Biochemist: The surface this antibody Fv covers is a largely helical patch on a Janibacter RNA methyltransferase, possibly shown here as a single domain.

The target sequence is MAIDEQLADRVRDALFARGIEWEERRMFGALIFLVGGSILMGVRGGGGLLVRVDPQEGERLLADAGRYYARVADMGGRGMGPSWLDVSPDAVEDETGLAHWIEACLRRAP

The starting design is VH: QVQLTESGPGLVAPSQSLSITCTVSGFSLTDFAMHWVRQPPGKGLEWLVVILVNGNTAYNSALKSRLSISKDNSKSQVFLKMNSLQTDDTAMYYCARLASTSYWGQGTTLTVSS VL: DIELTQSPATLSVTPGDSVSLSCRASQSVEIILHWYQQKSHESPRLLIKYASRLNSGIPSRFSGSGSGTDFTLSINSVETEDFGMYFCQQLYNLQATFGGGTKLEIK

Computed backbone of the complex, before any changes:
């Protein structure tokens, strides 16, 4: 599955604009962004994001999943807990949506 | 439409200070870093400075003692100041939004001359 | 600071020739190396991003390669509209740098 390189570029730009250093790894069928050795998020081939958020924030976001375009992540056919969400491409169509999810991931304490 | 427009003094005497403003539209300064780049006549591009979304900055180390950058997010403006101007500071000055997309102003010319 | 050295400084060619422009970094910038074209009296135009990815709207005769410290911009079959200045630029760190440029001119 080809990685959505345009979305990956938008993530790179957003991290740069925030002065954040990161590393990239290809795993889980995605391009994974790591900050401080921890997974921040990933870009999937379908144009959505795999995100890692604080579990309490994940529960809140899932309770309003239609508004946030998010559901519990499916990693290799397994449902993950409220810290790991799949975010649809619609949620990150504009820069405001992408910024929301990047900032949600950054709020998770390392 | 993304637009960037520089405005500055045009002509400045040696030892004086430069102040130039970049006014942007079509995007928010809370989402993108902004750069200043200059180009002396007939020469290459010289990066000067970046201001990040949170206001943190990085400077060209050779010019750092003479440069400052700031912004006003609510006015969509970025400001460059350069002190102790000399004739070799004569150049076109650009503001730019760089990275995976690239937007440049048309530039404003600074001439430093007696 | 990271320095970028471009070579040659000037490249004189006839339309239809294929050319390669070099950019060398003083330390690794991984793939965070971009290429710009600048024609007379114009602002720079992004051609290649992340060493090898063609920017939207750029003709396929342009291509980029390299990683780490050594990078190449190639133009297959130069057209008359391609004459001008070419700059590499790194954004690996916050103190971004442009190379000195290569002038592509008609022979």
């Amino acid at each position: 599955m080809a990685i959505d390189e345009q979305l990956a570029d938008r993530v790179r730009d957003a991290l740069f604009a925030r002065g954040i250093e990161w590393e990239e790894r290809r795993m889980f069928g995605a391009l994974i962004f790591l900050v401080g050795g921890s997974i921040l998020m990933g870009v999937r081939g379908g144009g959505g994001l795999l995100v890692r958020v604080d579990p309490q924030e994940g529960e809140r976001l899932l309770a309003d999943a239609g508004r946030y375009y998010a559901r519990v992540a499916d990693m290799g056919g397994r449902g993950m807990g409220p810290s790991w969400l799949d975010v649809s491409p619609d949620a990150v169509e504009d820069e405001t949506g992408l910024a929301h999810w990047i900032e949600a991931c950054l709020r998770r304490a390392p | 439409q993304v637009q960037l427009t520089e405005s500055g003094p045009g002509l400045v005497a040696p030892s004086q200070s430069l102040s130039i403003t970049c006014t942007v539209s079509g995007f928010s300064l809370t989402d993108f870093a902004m750069h200043w780049v200059r180009q002396p006549p007939g020469k290459g591009l010289e990066w000067l400075v970046v201001i990040l979304v949170n206001g943190n900055t990085a400077y060209n180390s050779a010019l750092k003692s003479r440069l400052s950058i700031s912004k006003d997010n609510s006015k969509s403006q970025v400001f460059l100041k350069m002190n102790s101007l000399q004739t070799d500071d004569t150049a076109m000055y650009y503001c730019a939004r760089l990275a995976s997309t690239s937007y440049w102003g048309q530039g404003t010319t600074l001439t430093v001359s007696s | 600071d990271i320095e970028l050295t471009q070579s040659p400084a000037t490249l004189s060619v006839t339309p239809g020739d294929s050319v390669s422009l070099s950019c060398r970094a003083s330390q690794s910038v991984e793939i965070i190396l971009h290429w710009y074209q600048q024609k007379s009296h114009e602002s720079p135009r992004l051609l290649i991003k992340y060493a090898s990815r063609l920017n939207s709207g750029i003709p396929s005769r342009f291509s980029g390669s390299g990683s780490g410290t050594d990078f190449t911009l190639s133009i297959n079959s130069v057209e008359t509209e391609d004459f001008g200045m070419y700059f590499c630029q790194q954004l690996y760190n916050l103190q971004a740098t442009f190379g000195g440029g290569t002038k592509l001119e008609i022979k």

Structural biologist: The patch mixes charged side chains, such as Glu5, Asp9, Arg12, Asp13 and Glu95, with nonpolar Phe16 and Ala17. Numbering runs sequentially along each chain, without an antibody scheme. All structures and binding changes here are computed, not measured.

Biochemist: What does heavy-chain Ser100Arg do in CDR-H3?

Structural biologist: Computed binding drops sharply. Serine lies against target Asp9 and hydrogen-bonds to Asp13. Arginine might seem suited to those acids, but no reliable pose emerges, perhaps because it cannot fit there. The starting design remains the current lead.

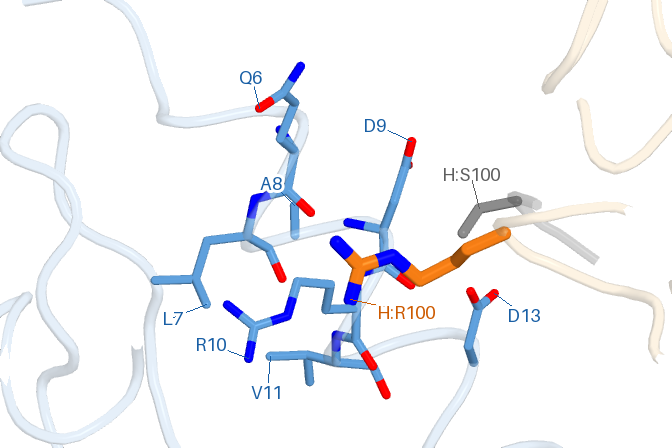
Heavy-chain Ser100Arg overlaid on the earlier pose near Asp9 and Asp13, with the old side chain gray, the new orange and target residues blue. In every panel, a dashed line is a polar contact in that particular model; the text follows the consensus of the predictions, so the two can differ.

Biochemist: How about heavy-chain Val53Tyr in CDR-H2 with light-chain Leu91Val in CDR-L3?

Structural biologist: The modelled interaction gets much weaker. Val53 touches target Ala17 and Arg18, with a backbone-to-backbone hydrogen bond to Ala17, while Leu91 meets Phe16. The variant has no dependable placement, and neither mutation can be singled out.

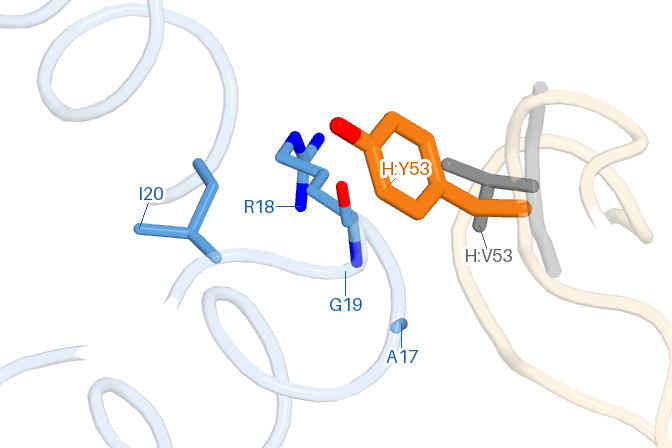
Heavy-chain Val53Tyr overlaid on the earlier pose beside target Ala17 and Arg18.

Biochemist: And heavy-chain Asp31Asn in CDR-H1, plus heavy-chain Leu52Met in CDR-H2?

Structural biologist: They are predicted to impair binding. Asn31 sits closer against target Glu95, and Met52 adds Gly19 to leucine's Ala17 contact. Light-chain Leu94 also reaches Gly19, but light-chain Arg53 no longer rests against Glu5. These shifts don't clearly explain the decline.

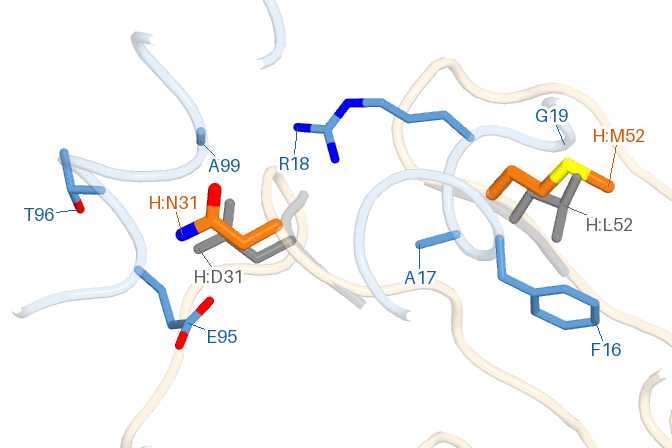
Heavy-chain Asp31Asn and Leu52Met with target Ala17, Gly19 and Glu95.

Biochemist: What happens with heavy-chain Val53Ile?

Structural biologist: Computed binding goes up, making this the current lead. Isoleucine keeps the backbone hydrogen bond and the same target neighbours, Ala17 and Arg18. Its extra carbon may fill the space better while preserving valine's branched shape.

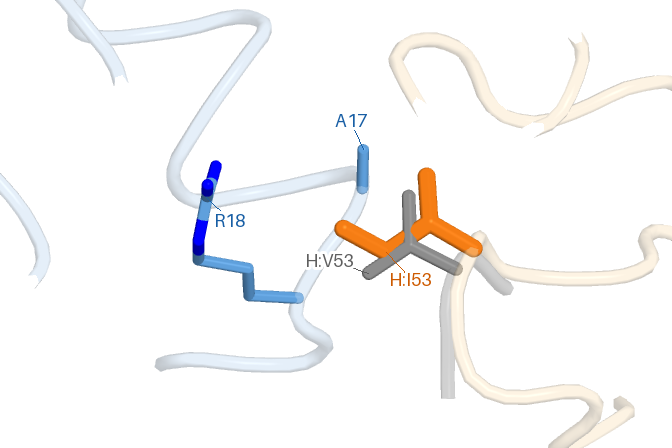
Heavy-chain Val53Ile beside target Ala17 and Arg18.

Biochemist: With Ile53 carried forward, what about light-chain Tyr50Trp in CDR-L2 and Leu94Arg in CDR-L3?

Structural biologist: The modelled interaction weakens greatly. Trp50 keeps tyrosine's contact with target Arg12 and adds a hydrogen bond to Asp9. However, position 94 trades Phe16 for Gly19, and heavy-chain Ala33 loses Phe16 too. Uncovering that hydrophobic ring may outweigh the new bond, though the mutations aren't separated.

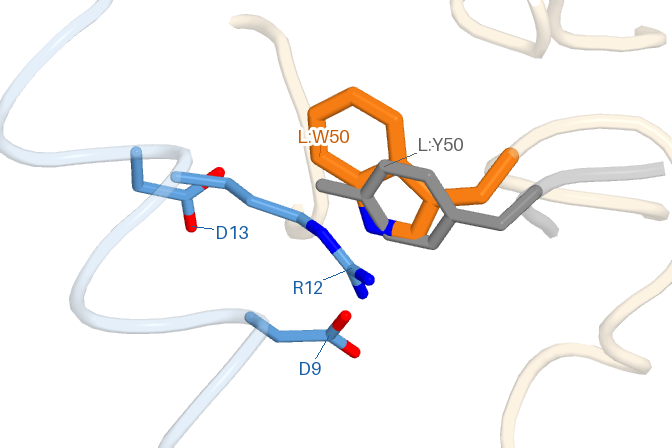
Light-chain Tyr50Trp with target Asp9, Arg12 and Asp13.

Biochemist: How does heavy-chain Asp31Gly fare?

Structural biologist: It is predicted to impair binding severely. Aspartate only grazes target Ala17 and Glu95, so lost contacts hardly explain why the pose becomes uncertain. Glycine may make the loop too flexible.

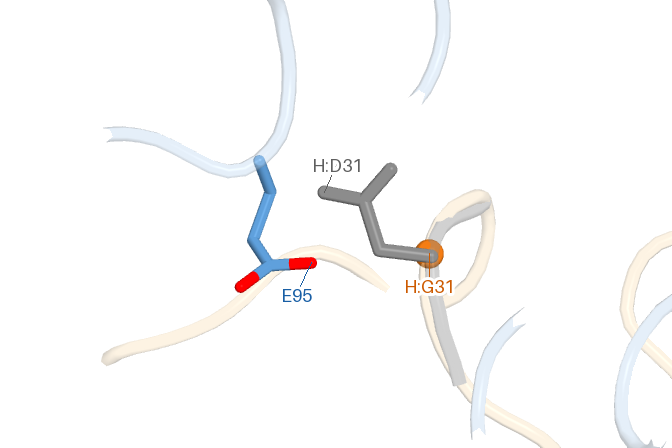
Heavy-chain Asp31Gly overlaid on the earlier pose near target Glu95.

Biochemist: What about heavy-chain Ala99Lys, in CDR-H3?

Structural biologist: Computed binding falls steeply. Alanine just brushes target Asp13, and although lysine could in principle pair with that acid, no convincing complex emerges. A positive charge may be unwelcome here, with target Arg12 nearby.

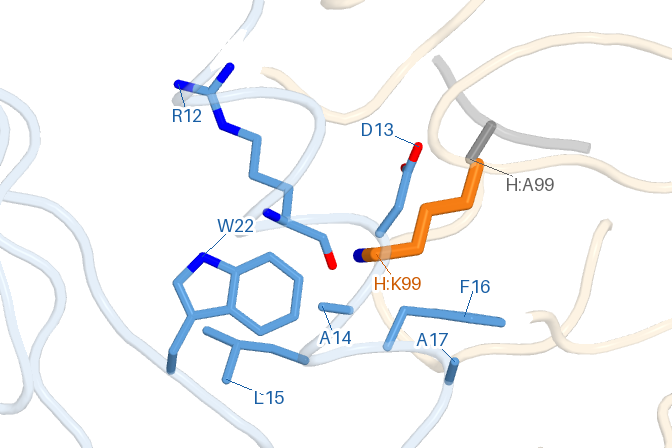
Heavy-chain Ala99Lys overlaid on the earlier pose near target Arg12, Asp13 and Phe16.

Biochemist: Suppose heavy-chain Leu52Arg comes with light-chain Lys49Thr, in the framework?

Structural biologist: The modelled interaction becomes far weaker, with no settled pose. Leu52 offers target Ala17 a nonpolar partner, and Lys49 forms a salt bridge with Asp9. Charging the former or neutralizing the latter could each be costly.

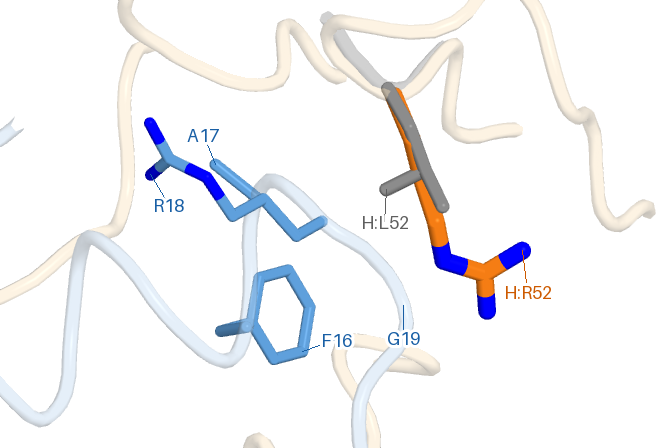
Heavy-chain Leu52Arg overlaid on the earlier pose near target Phe16 and Ala17.

Biochemist: And heavy-chain Ala99Val with light-chain Arg53Phe, in CDR-L2?

Structural biologist: Computed binding goes down a long way. Arg53 makes salt bridges with target Glu5 and Asp9, which phenylalanine cannot replace. Valine also adds bulk near Asp13, and without a trustworthy pose their effects remain entangled.

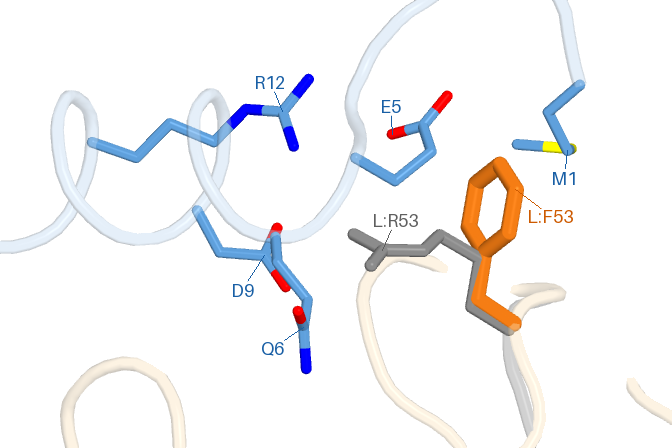
Light-chain Arg53Phe overlaid on the earlier pose near target Glu5, Asp9 and Arg12.

Biochemist: What comes of heavy-chain His35Ser in CDR-H1 and light-chain Lys49Arg?

Structural biologist: The pair is predicted to impair binding. Arg49 preserves the salt bridge to target Asp9, but Ser35 gives up histidine's contact with Phe16, a plausible cost. Elsewhere, heavy-chain Phe32 leaves Glu95, heavy-chain Leu52 and light-chain Leu94 gain Gly19, and light-chain Glu30 approaches the similarly charged target Glu23.

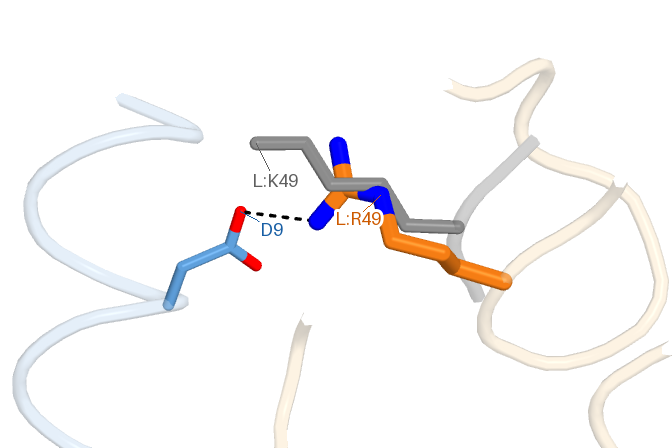
Light-chain Lys49Arg beside target Asp9.

Biochemist: How do heavy-chain Leu52Val and Ser100Pro do together?

Structural biologist: The modelled interaction gets much weaker, and the placement is unreliable. Proline lacks the hydroxyl and backbone NH that let serine donate hydrogen bonds, so it probably suits target Asp13 poorly. Valine may also fall short of Ala17.

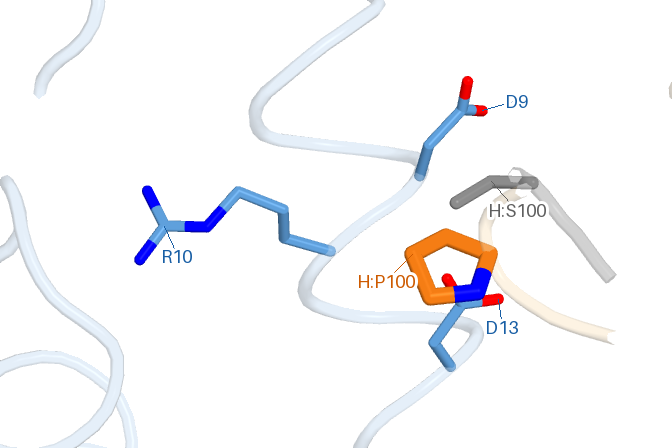
Heavy-chain Ser100Pro overlaid on the earlier pose near target Asp9 and Asp13.

Biochemist: What about heavy-chain Ala33Leu in CDR-H1 with light-chain Lys49Tyr?

Structural biologist: A large drop in binding is predicted, with no credible pose. Ala33 nestles against target Phe16 and Ala17, where leucine could be crowded, and tyrosine cannot supply lysine's salt bridge to Asp9. Either might be responsible.

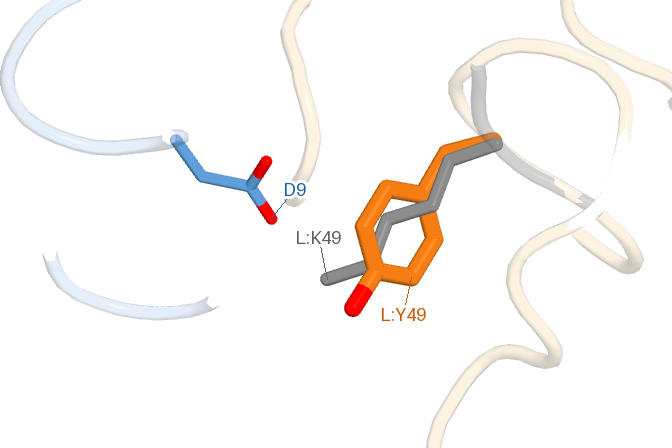
Light-chain Lys49Tyr overlaid on the earlier pose near target Asp9.

Biochemist: And heavy-chain Ser100Glu with light-chain Ile32Leu, in CDR-L1?

Structural biologist: Computed binding plunges, and the pose is uncertain. Ile32 has no consistent target contact, whereas glutamate would put a larger, negative side chain beside target Asp9 and Asp13. That makes position 100 the likelier cause, though it isn't isolated.

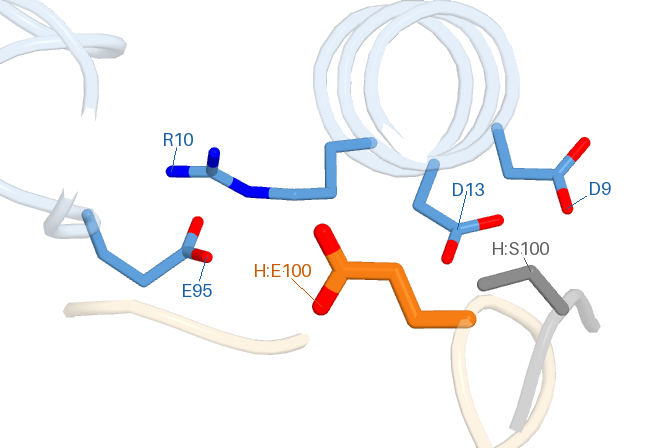
Heavy-chain Ser100Glu overlaid on the earlier pose near target Asp9 and Asp13.

Biochemist: What does light-chain Arg53Asn do?

Structural biologist: It is predicted to impair binding greatly, leaving no dependable pose. Asparagine is short and neutral, so it cannot reproduce the salt bridges to target Glu5 and Asp9. These apparently matter more than any repulsion between the binder's arginine and target Arg12.

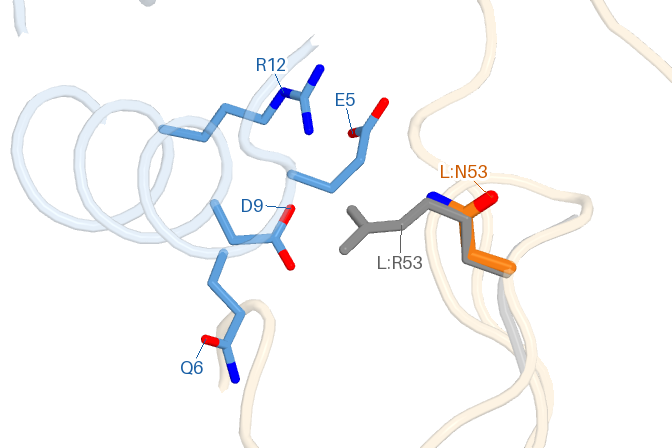
Light-chain Arg53Asn overlaid on the earlier pose near target Glu5, Asp9 and Arg12.

Biochemist: How about heavy-chain Asp31Leu and Ala99Asp?

Structural biologist: The modelled interaction gets stronger, so both enter the current lead. Leu31 rests against target Glu95, which aspartate only skimmed, and an uncharged side chain may suit that acidic neighbour. Asp99 presses closer to Asp13 despite their like charges, so its own contribution is unclear.

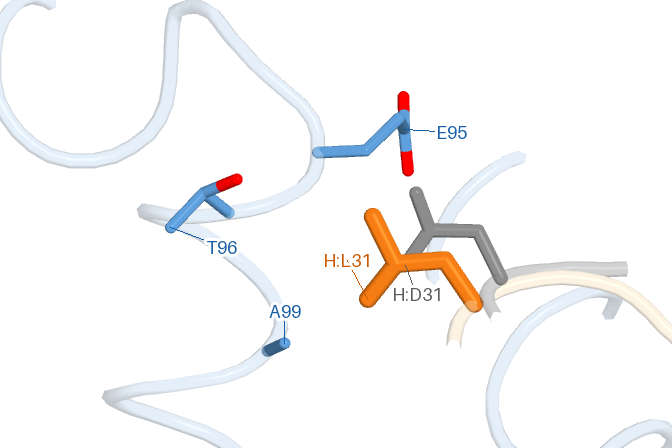
Heavy-chain Asp31Leu near target Glu95, Thr96 and Ala99.

Biochemist: From there, what do heavy-chain Asp99Glu and light-chain Leu91Ser do?

Structural biologist: Computed binding goes up, and this design becomes the current lead. Glu99 lies against target Phe16 and sheds the close like-charge approach to Asp13, while Ser91 keeps little of leucine's contact with Phe16. The longer glutamate may ease repulsion and take over covering the ring, but credit belongs to the pair.

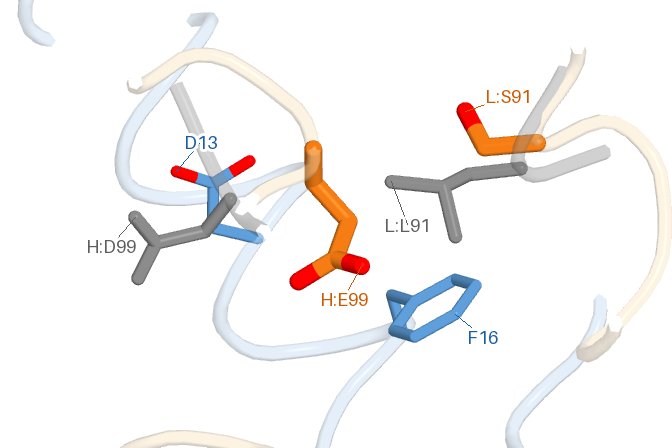
Heavy-chain Asp99Glu and light-chain Leu91Ser with target Asp13 and Phe16.

Biochemist: And heavy-chain Leu31Met with Ser100Arg?

Structural biologist: The modelled interaction is far weaker, without a reliable pose, so neither is kept. Methionine replaces the leucine against target Glu95, and arginine replaces the serine bonded to Asp13. Ser100Arg was damaging alone earlier, making it the main suspect.

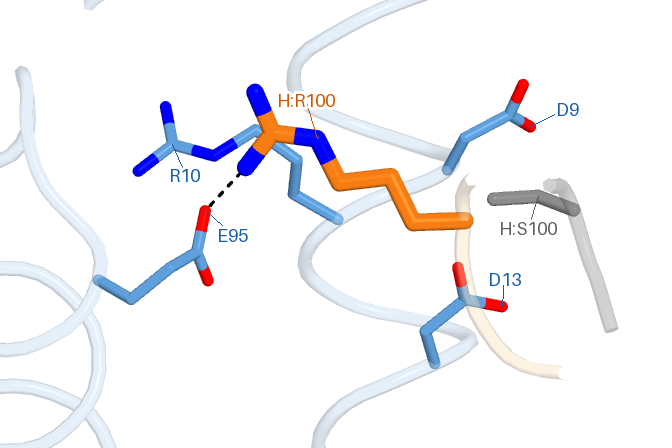
Heavy-chain Ser100Arg near target Asp9, Arg10 and Asp13.

Biochemist: Which design comes out best overall?

Structural biologist: The one carrying heavy-chain Asp31Leu, Val53Ile and Ala99Glu with light-chain Leu91Ser. Its predicted binding is far stronger than at the start, and its interface is modelled with confidence.

Its sequence is VH: QVQLTESGPGLVAPSQSLSITCTVSGFSLTLFAMHWVRQPPGKGLEWLVVILINGNTAYNSALKSRLSISKDNSKSQVFLKMNSLQTDDTAMYYCARLESTSYWGQGTTLTVSS VL: DIELTQSPATLSVTPGDSVSLSCRASQSVEIILHWYQQKSHESPRLLIKYASRLNSGIPSRFSGSGSGTDFTLSINSVETEDFGMYFCQQSYNLQATFGGGTKLEIK

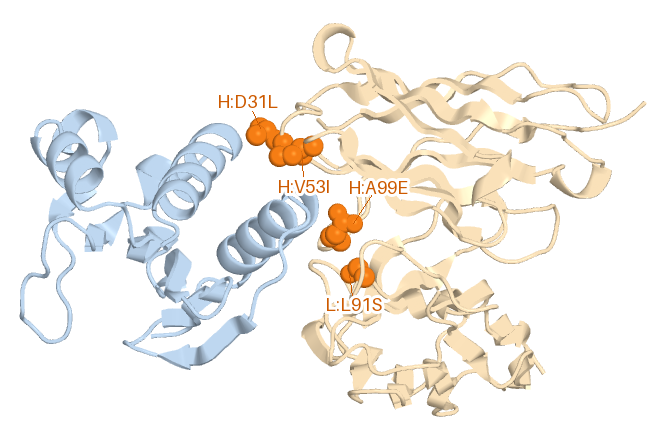
The whole final complex, with the target pale blue, the binder pale orange and side chains that differ from the start as orange spheres.

Biochemist: So what does this target want from a binder?

Structural biologist: The predictions favor positive partners for target Glu5 and Asp9: light-chain Arg53 reaches both, and light-chain Lys49 pairs with Asp9. Light-chain Tyr50 lies against Arg12. Target Asp13 appears to want a small hydrogen-bond donor, heavy-chain Ser100.

They also favor close cover of target Phe16, by heavy-chain Ala33, His35 and Glu99 and light-chain Leu94. Nonpolar heavy-chain Leu52 and Ile53 suit Ala17, with Ile53 keeping its backbone hydrogen bond, while heavy-chain Leu31 and Phe32 meet Glu95.

The clearest things to avoid, from single mutations, are heavy-chain Gly31, Lys99 and Arg100 and light-chain Asn53. Paired mutations also caution against uncovering Phe16 or removing the charge at light-chain 49. A nearby acid alone is no reason to add a positive side chain, since the predictions seem to depend on fit as well as charge.